# Fitting a nanobody to an acidic face of chorismate mutase

The site on this chorismate mutase from Methanomicrobia poses a problem of mixed chemistry. Its helices carry many acidic side chains with hydrophobic ones among them, and a neighbouring loop offers backbone hydrogen bonds. A binder must accommodate the charges while covering the nonpolar surface. All structures and binding effects here are computed by a model, not measured.

Target sequence: MDLSAVREEIRKIDLKIAELIKARTDLAIHVYKAKKEQNFAIVDNKQVEDVLRRAEEFAIANGLNSDAMKRIFEILIEMNTDEQERFLREGIE

Starting nanobody: QVQLQESGGGLVQAGGSLRLSCAASGSLSNAKYLTWYRQAPGKQREWVATMDSSGNTWYASSVEGRFTLSRDNAKNTVYLQMNSLKPEDTAVYYCNLRERIWHYWGQGTQVTVSS

Numbering runs sequentially along each chain and follows no antibody scheme. Every edit is to the nanobody, and each variant is compared with the working design, the best so far.

## CDR1 and the acidic surface

Isoleucine in place of Tyr33, in CDR1, is predicted to strengthen binding. The tyrosine lies against target Glu85 and hydrogen-bonds to target Arg89, whereas isoleucine only grazes Glu85. The nanobody's Lys32 also loses its salt bridges to target Glu78 and Asp82, so the contacts do not explain the gain. Ile33 enters the working design.

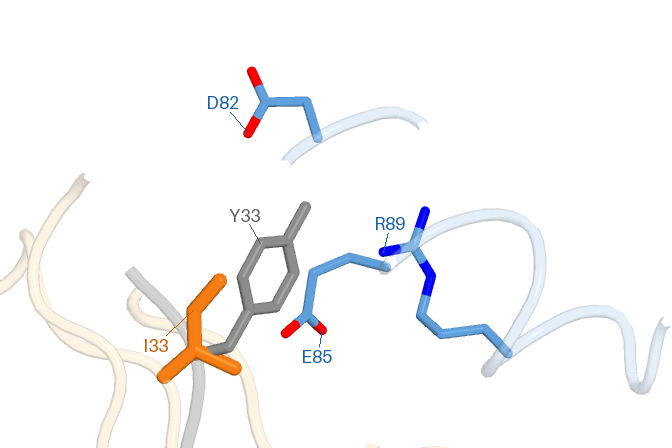
Isoleucine (orange) in place of Tyr33 (gray), with target Asp82, Glu85 and Arg89 in blue. Dashes in these pictures mark polar contacts in a single prediction; some don't hold up in repeat predictions, and the text doesn't count them.

## CDR2 and CDR3 along the helices

Asparagine in place of Trp58 in CDR2, with lysine in place of Arg100 and serine in place of Tyr104 in CDR3, gives a large predicted loss. Asn58 still meets target Arg89. Lys100 touches target Glu78 without arginine's salt bridge, and Ser104 gives up a faint contact with target Asn45. The nanobody shifts, and its framework Arg45 lets go of target Asn39. No single edit can be blamed, and none is kept.

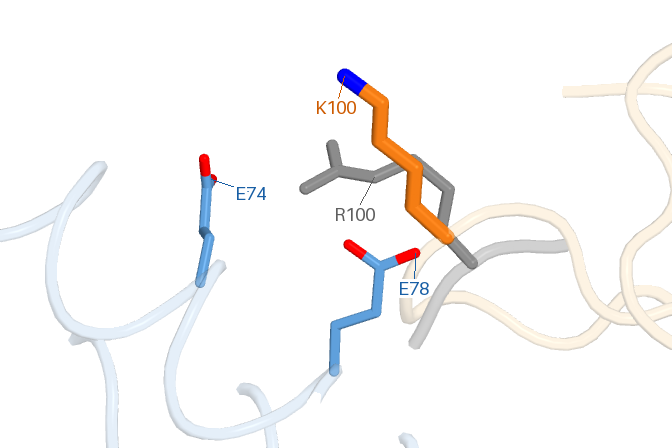
Lysine in place of Arg100, with target Glu74 and Glu78.

Combining phenylalanine in place of Trp58, tyrosine in place of CDR3's Arg98 and lysine in place of Arg100 is predicted to weaken binding greatly. The original residues meet target Arg89, Asp82 and Glu78, respectively. The model cannot place the variant reliably, so there are no new contacts to read. Removing positive charge from an acidic face is one plausible cause.

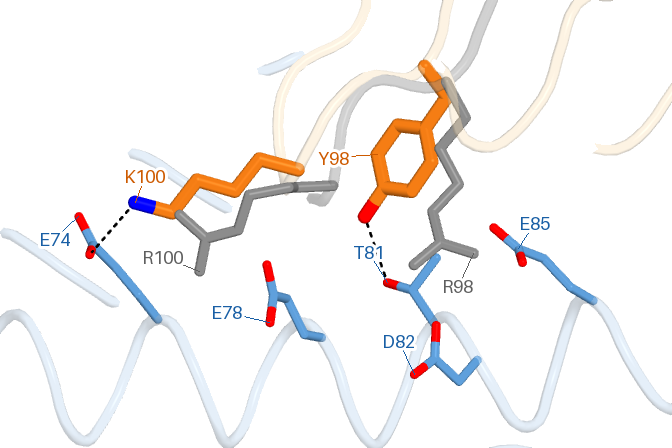
Tyrosine in place of Arg98 and lysine in place of Arg100, with target Glu74, Glu78, Thr81, Asp82 and Glu85.

A large predicted loss follows from aspartate in place of Trp58, asparagine in place of Ile101 and leucine in place of Trp102. In the working design, CDR3's Ile101 nestles among target Val48, Glu74, Ile77 and Glu78, while Trp102 covers target Asn45, Val48, Glu49 and Leu52. The variant has no dependable placement. Smaller or more polar side chains probably cover this partly hydrophobic patch poorly, although the edits are not separated.

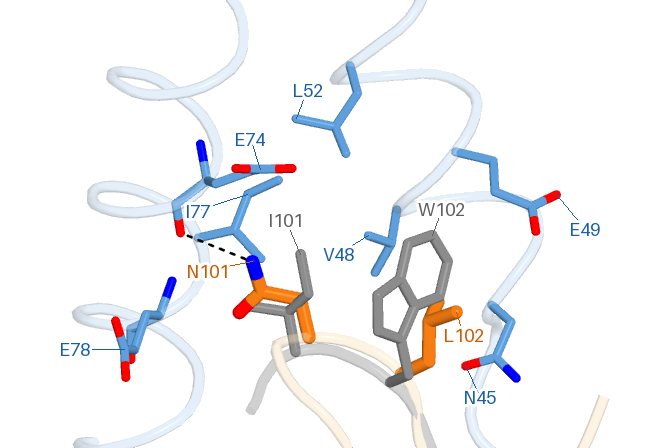
Asparagine in place of Ile101 and leucine in place of Trp102, with target Asn45, Val48, Glu49, Leu52, Glu74, Ile77 and Glu78.

Phenylalanine in place of Tyr104 leaves predicted binding about the same. Tyrosine merely brushes target Asn45 and phenylalanine makes no lasting contact, suggesting that the hydroxyl contributes little. The working design retains Tyr104.

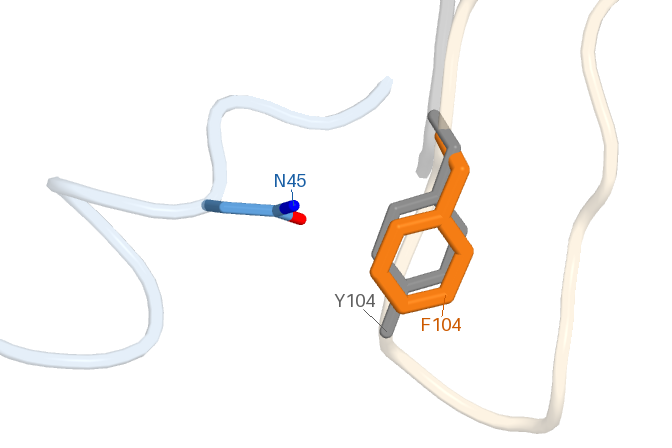
Phenylalanine in place of Tyr104, with target Asn45.

With tyrosine in place of Trp58, binding is predicted to weaken. Either ring rests against target Arg89, but tryptophan's larger surface may suit the long arginine side chain and its flat, charged tip better. Trp58 stays.

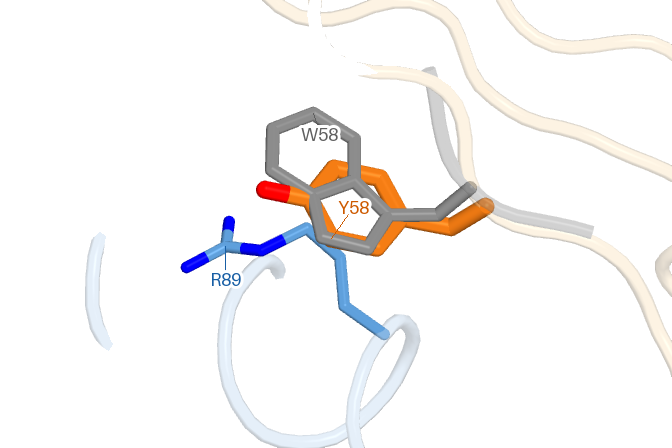
Tyrosine in place of Trp58, with target Arg89.

Tyrosine in place of Arg98, now alone, produces a large predicted loss. Arginine lies along target Thr81 and forms a salt bridge with target Asp82, which a neutral ring cannot do. The model finds no convincing arrangement for the complex. This edit would therefore be enough to account for the loss in the earlier combination that contains it.

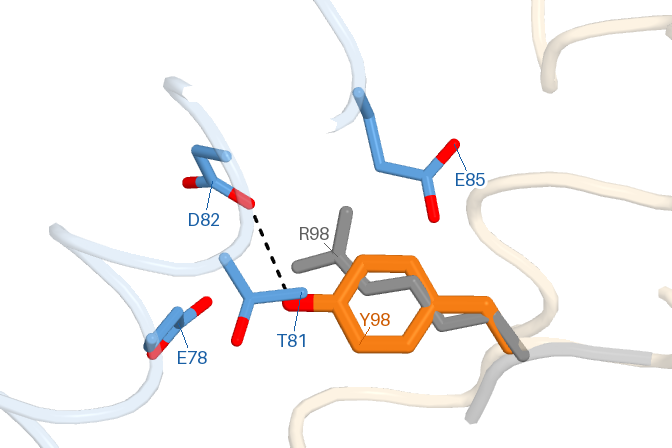
Tyrosine in place of Arg98, with target Glu78, Thr81, Asp82 and Glu85.

Phenylalanine in place of Arg98 is also predicted to weaken binding sharply, again leaving the placement uncertain. The rings fare alike with or without a hydroxyl, so the likely problem is the missing charge beside target Asp82, perhaps compounded by their rigid shape. Arg98 stays.

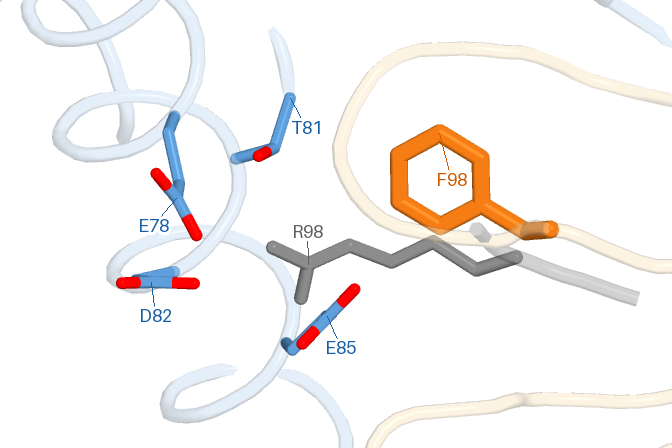
Phenylalanine in place of Arg98, with target Glu78, Thr81, Asp82 and Glu85.

## CDR3 between the target's loop and helices

Tyrosine in place of Ile33, serine in place of Asn56 in CDR2 and alanine in place of His103 in CDR3 together give a predicted gain. Tyr33 settles against target Glu85, and Lys32 regains its salt bridges. Neither residue at position 56 makes a steady contact. Ala103 keeps the backbone hydrogen bond to target Asn45 but touches target Val43, where histidine touches Asp44. Framework Tyr37 also reaches target Ala41, though some other framework contacts lapse. All three edits are carried forward, and this variant alone cannot apportion the credit.

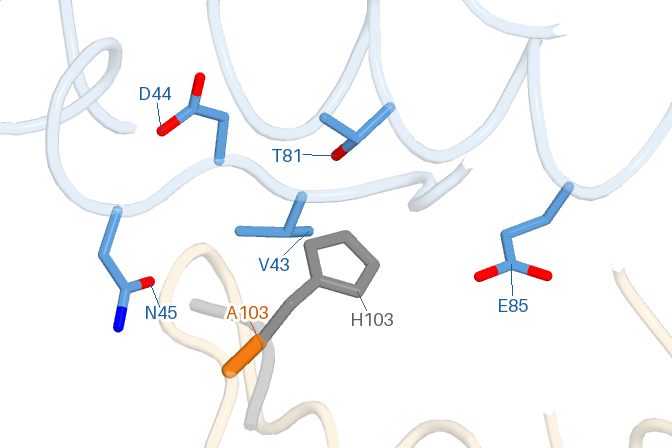
Alanine in place of His103, with target Val43, Asp44, Asn45, Thr81 and Glu85.

Putting histidine back in place of Ala103 causes a large predicted loss. The contact returns from target Val43 to Asp44, and the bond to target Asn45 survives. However, framework Tyr37, Gln44 and Arg45 lose hydrogen bonds to the backbone of target Ile42, Gln38 and Phe40, respectively. This reversal isolates alanine's value: its small side chain probably lets the framework sit closer to the target's loop. Ala103 is retained.

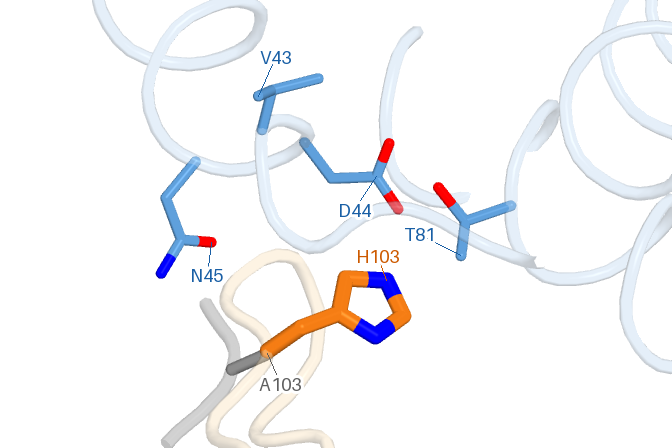
Histidine in place of Ala103, with target Val43, Asp44, Asn45 and Thr81.

Phenylalanine in place of Arg100 is predicted to strengthen binding. Arginine forms salt bridges with target Glu74 and Glu78, and the ring instead lies against these same residues. Glutamate has a nonpolar stretch before its charged end, and covering that stretch may be worth more here than ion pairs that compete with water. Phe100 joins the working design.

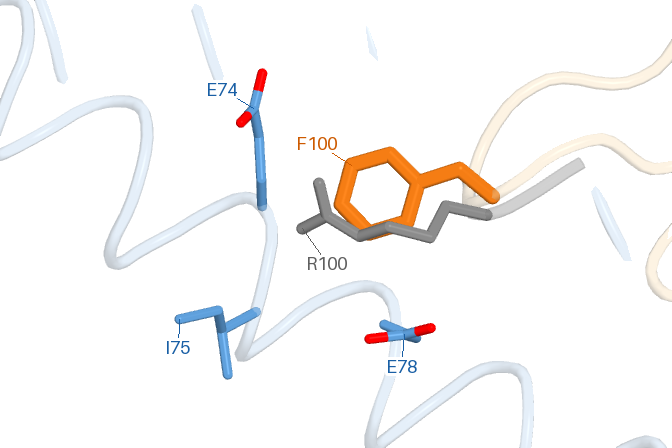
Phenylalanine in place of Arg100, with target Glu74, Ile75 and Glu78.

## CDR1 and CDR2 around target Glu85

Leucine in place of Tyr33, glutamate in place of Asp52 in CDR2 and methionine in place of Trp102 add up to a large predicted loss. Leu33 still contacts target Glu85, and Glu52 gains a salt bridge to target Arg89, where aspartate has no steady partner. Met102, however, no longer reaches target Leu52, and framework hydrogen bonds to the target's loop disappear. These losses may outweigh the new ion pair, but the individual effects are unresolved. None of the edits is kept.

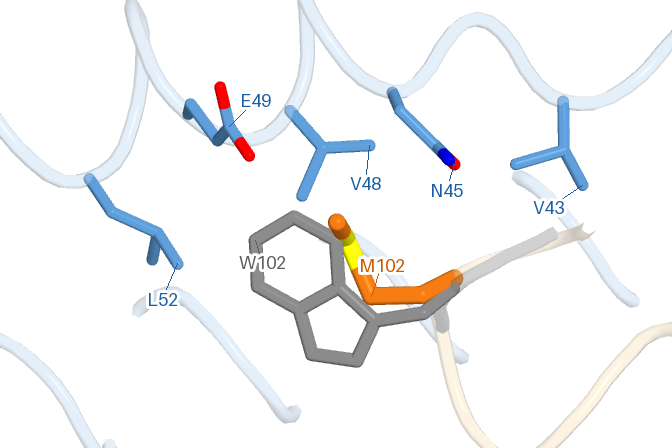
Methionine in place of Trp102, with target Val43, Asn45, Val48, Glu49 and Leu52.

Arginine in place of Thr50, in CDR2, is predicted to weaken binding greatly. Threonine makes only glancing contact with target Glu85 and Leu88, and the arginine variant cannot be positioned with confidence. Despite the acid nearby, there may be too little room for so long a side chain.

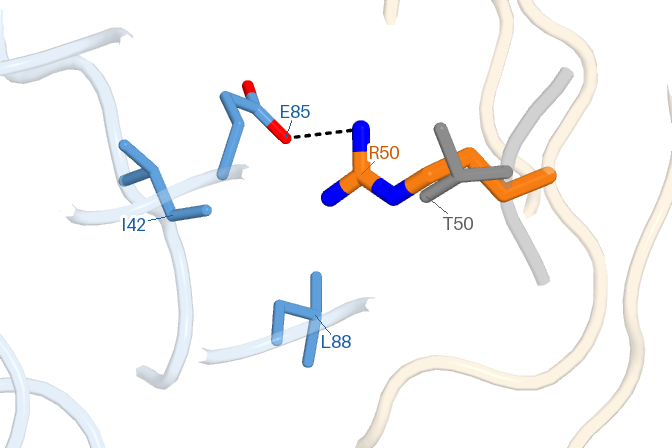
Arginine in place of Thr50, with target Ile42, Glu85 and Leu88.

Aspartate in place of Tyr33 brings a large predicted loss. It replaces the ring resting on target Glu85 with a negative charge close to that glutamate, making repulsion the likely cause. Framework Gln39 and Arg45 also lose hydrogen bonds to target Asn39 and Phe40.

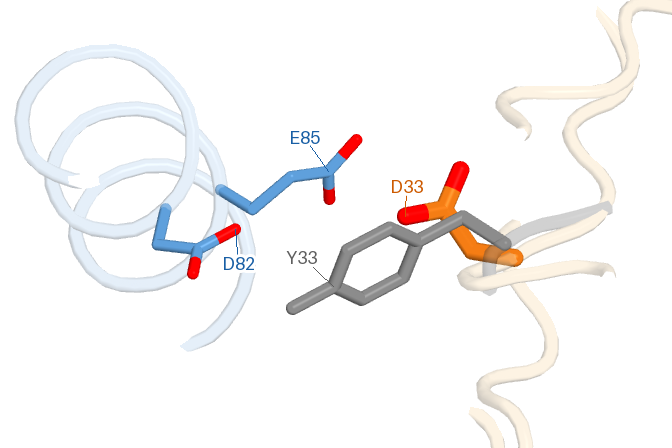
Aspartate in place of Tyr33, with target Asp82 and Glu85.

Predicted binding is essentially unchanged with asparagine in place of Tyr33. The amide hydrogen-bonds to target Glu85, perhaps offsetting the loss of Lys32's salt bridges and of Arg98's hydrogen bond to target Thr81. Asparagine is about the size of aspartate, which points to charge as the trouble with the previous variant. The working design keeps Tyr33.

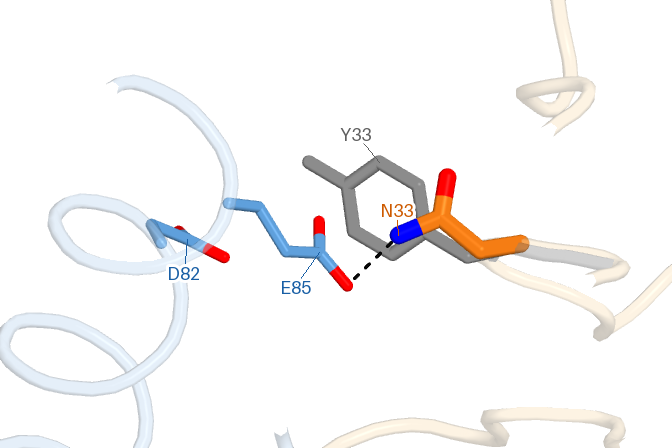
Asparagine in place of Tyr33, with target Asp82 and Glu85.

Tryptophan in place of Asp52 results in a large predicted loss, with no reliable model of the complex. Aspartate has no steady target contact to lose, so the contacts offer no explanation. The bulky ring might crowd the interface or disturb CDR2. Asp52 stays.

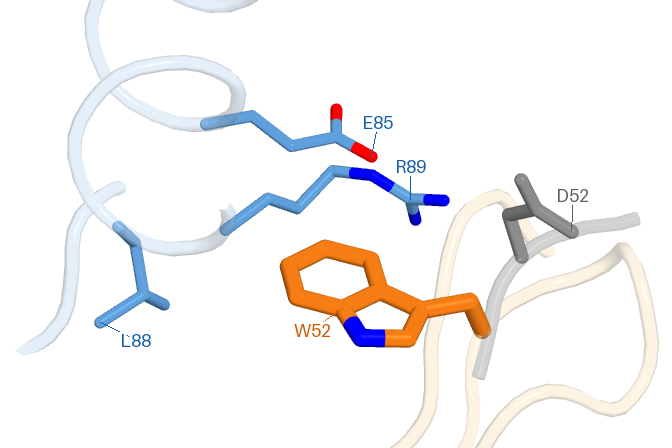
Tryptophan in place of Asp52, with target Glu85, Leu88 and Arg89.

## What this target asks of a binder

The best design overall carries serine in place of Asn56, phenylalanine in place of Arg100 and alanine in place of His103, with Tyr33 restored. Its interface is modelled with confidence, and it is predicted to bind far more strongly than the starting nanobody.

Final nanobody: QVQLQESGGGLVQAGGSLRLSCAASGSLSNAKYLTWYRQAPGKQREWVATMDSSGSTWYASSVEGRFTLSRDNAKNTVYLQMNSLKPEDTAVYYCNLREFIWAYWGQGTQVTVSS

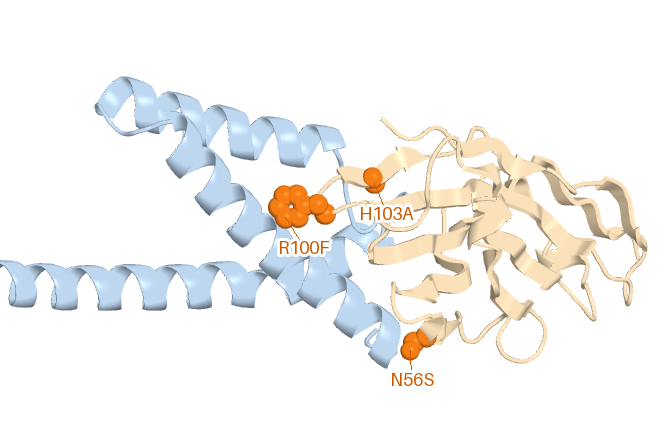
The whole final complex, with the target in pale blue, the nanobody in pale orange and the side chains that differ from the start as orange spheres.

The predictions favor positive charge in specific places. Arg98 pairs with target Asp82 and Glu85, and neither aromatic replacement is tolerated. Lys32 adds salt bridges to target Glu78 and Asp82, though these seem more dispensable. At position 100, an aromatic ring against target Glu74 and Glu78 is preferred to arginine.

They also favor broad nonpolar contact, with Trp58 against target Leu88 and Arg89. Ile101 and Trp102 cover the patch around target Val48, Leu52 and Ile77, although they are only ever changed alongside other edits. A small residue at position 103 appears to help framework Tyr37, Gln39, Gln44 and Arg45 engage the target's loop from Gln38 to Ile42.

Position 33 accepts neutral side chains of quite different shapes, and Ser56 has no demonstrated benefit of its own. The predictions argue against negative charge at position 33, aromatic rings at 98, a smaller ring at 58, histidine at 103, and bulky additions at 50 or 52.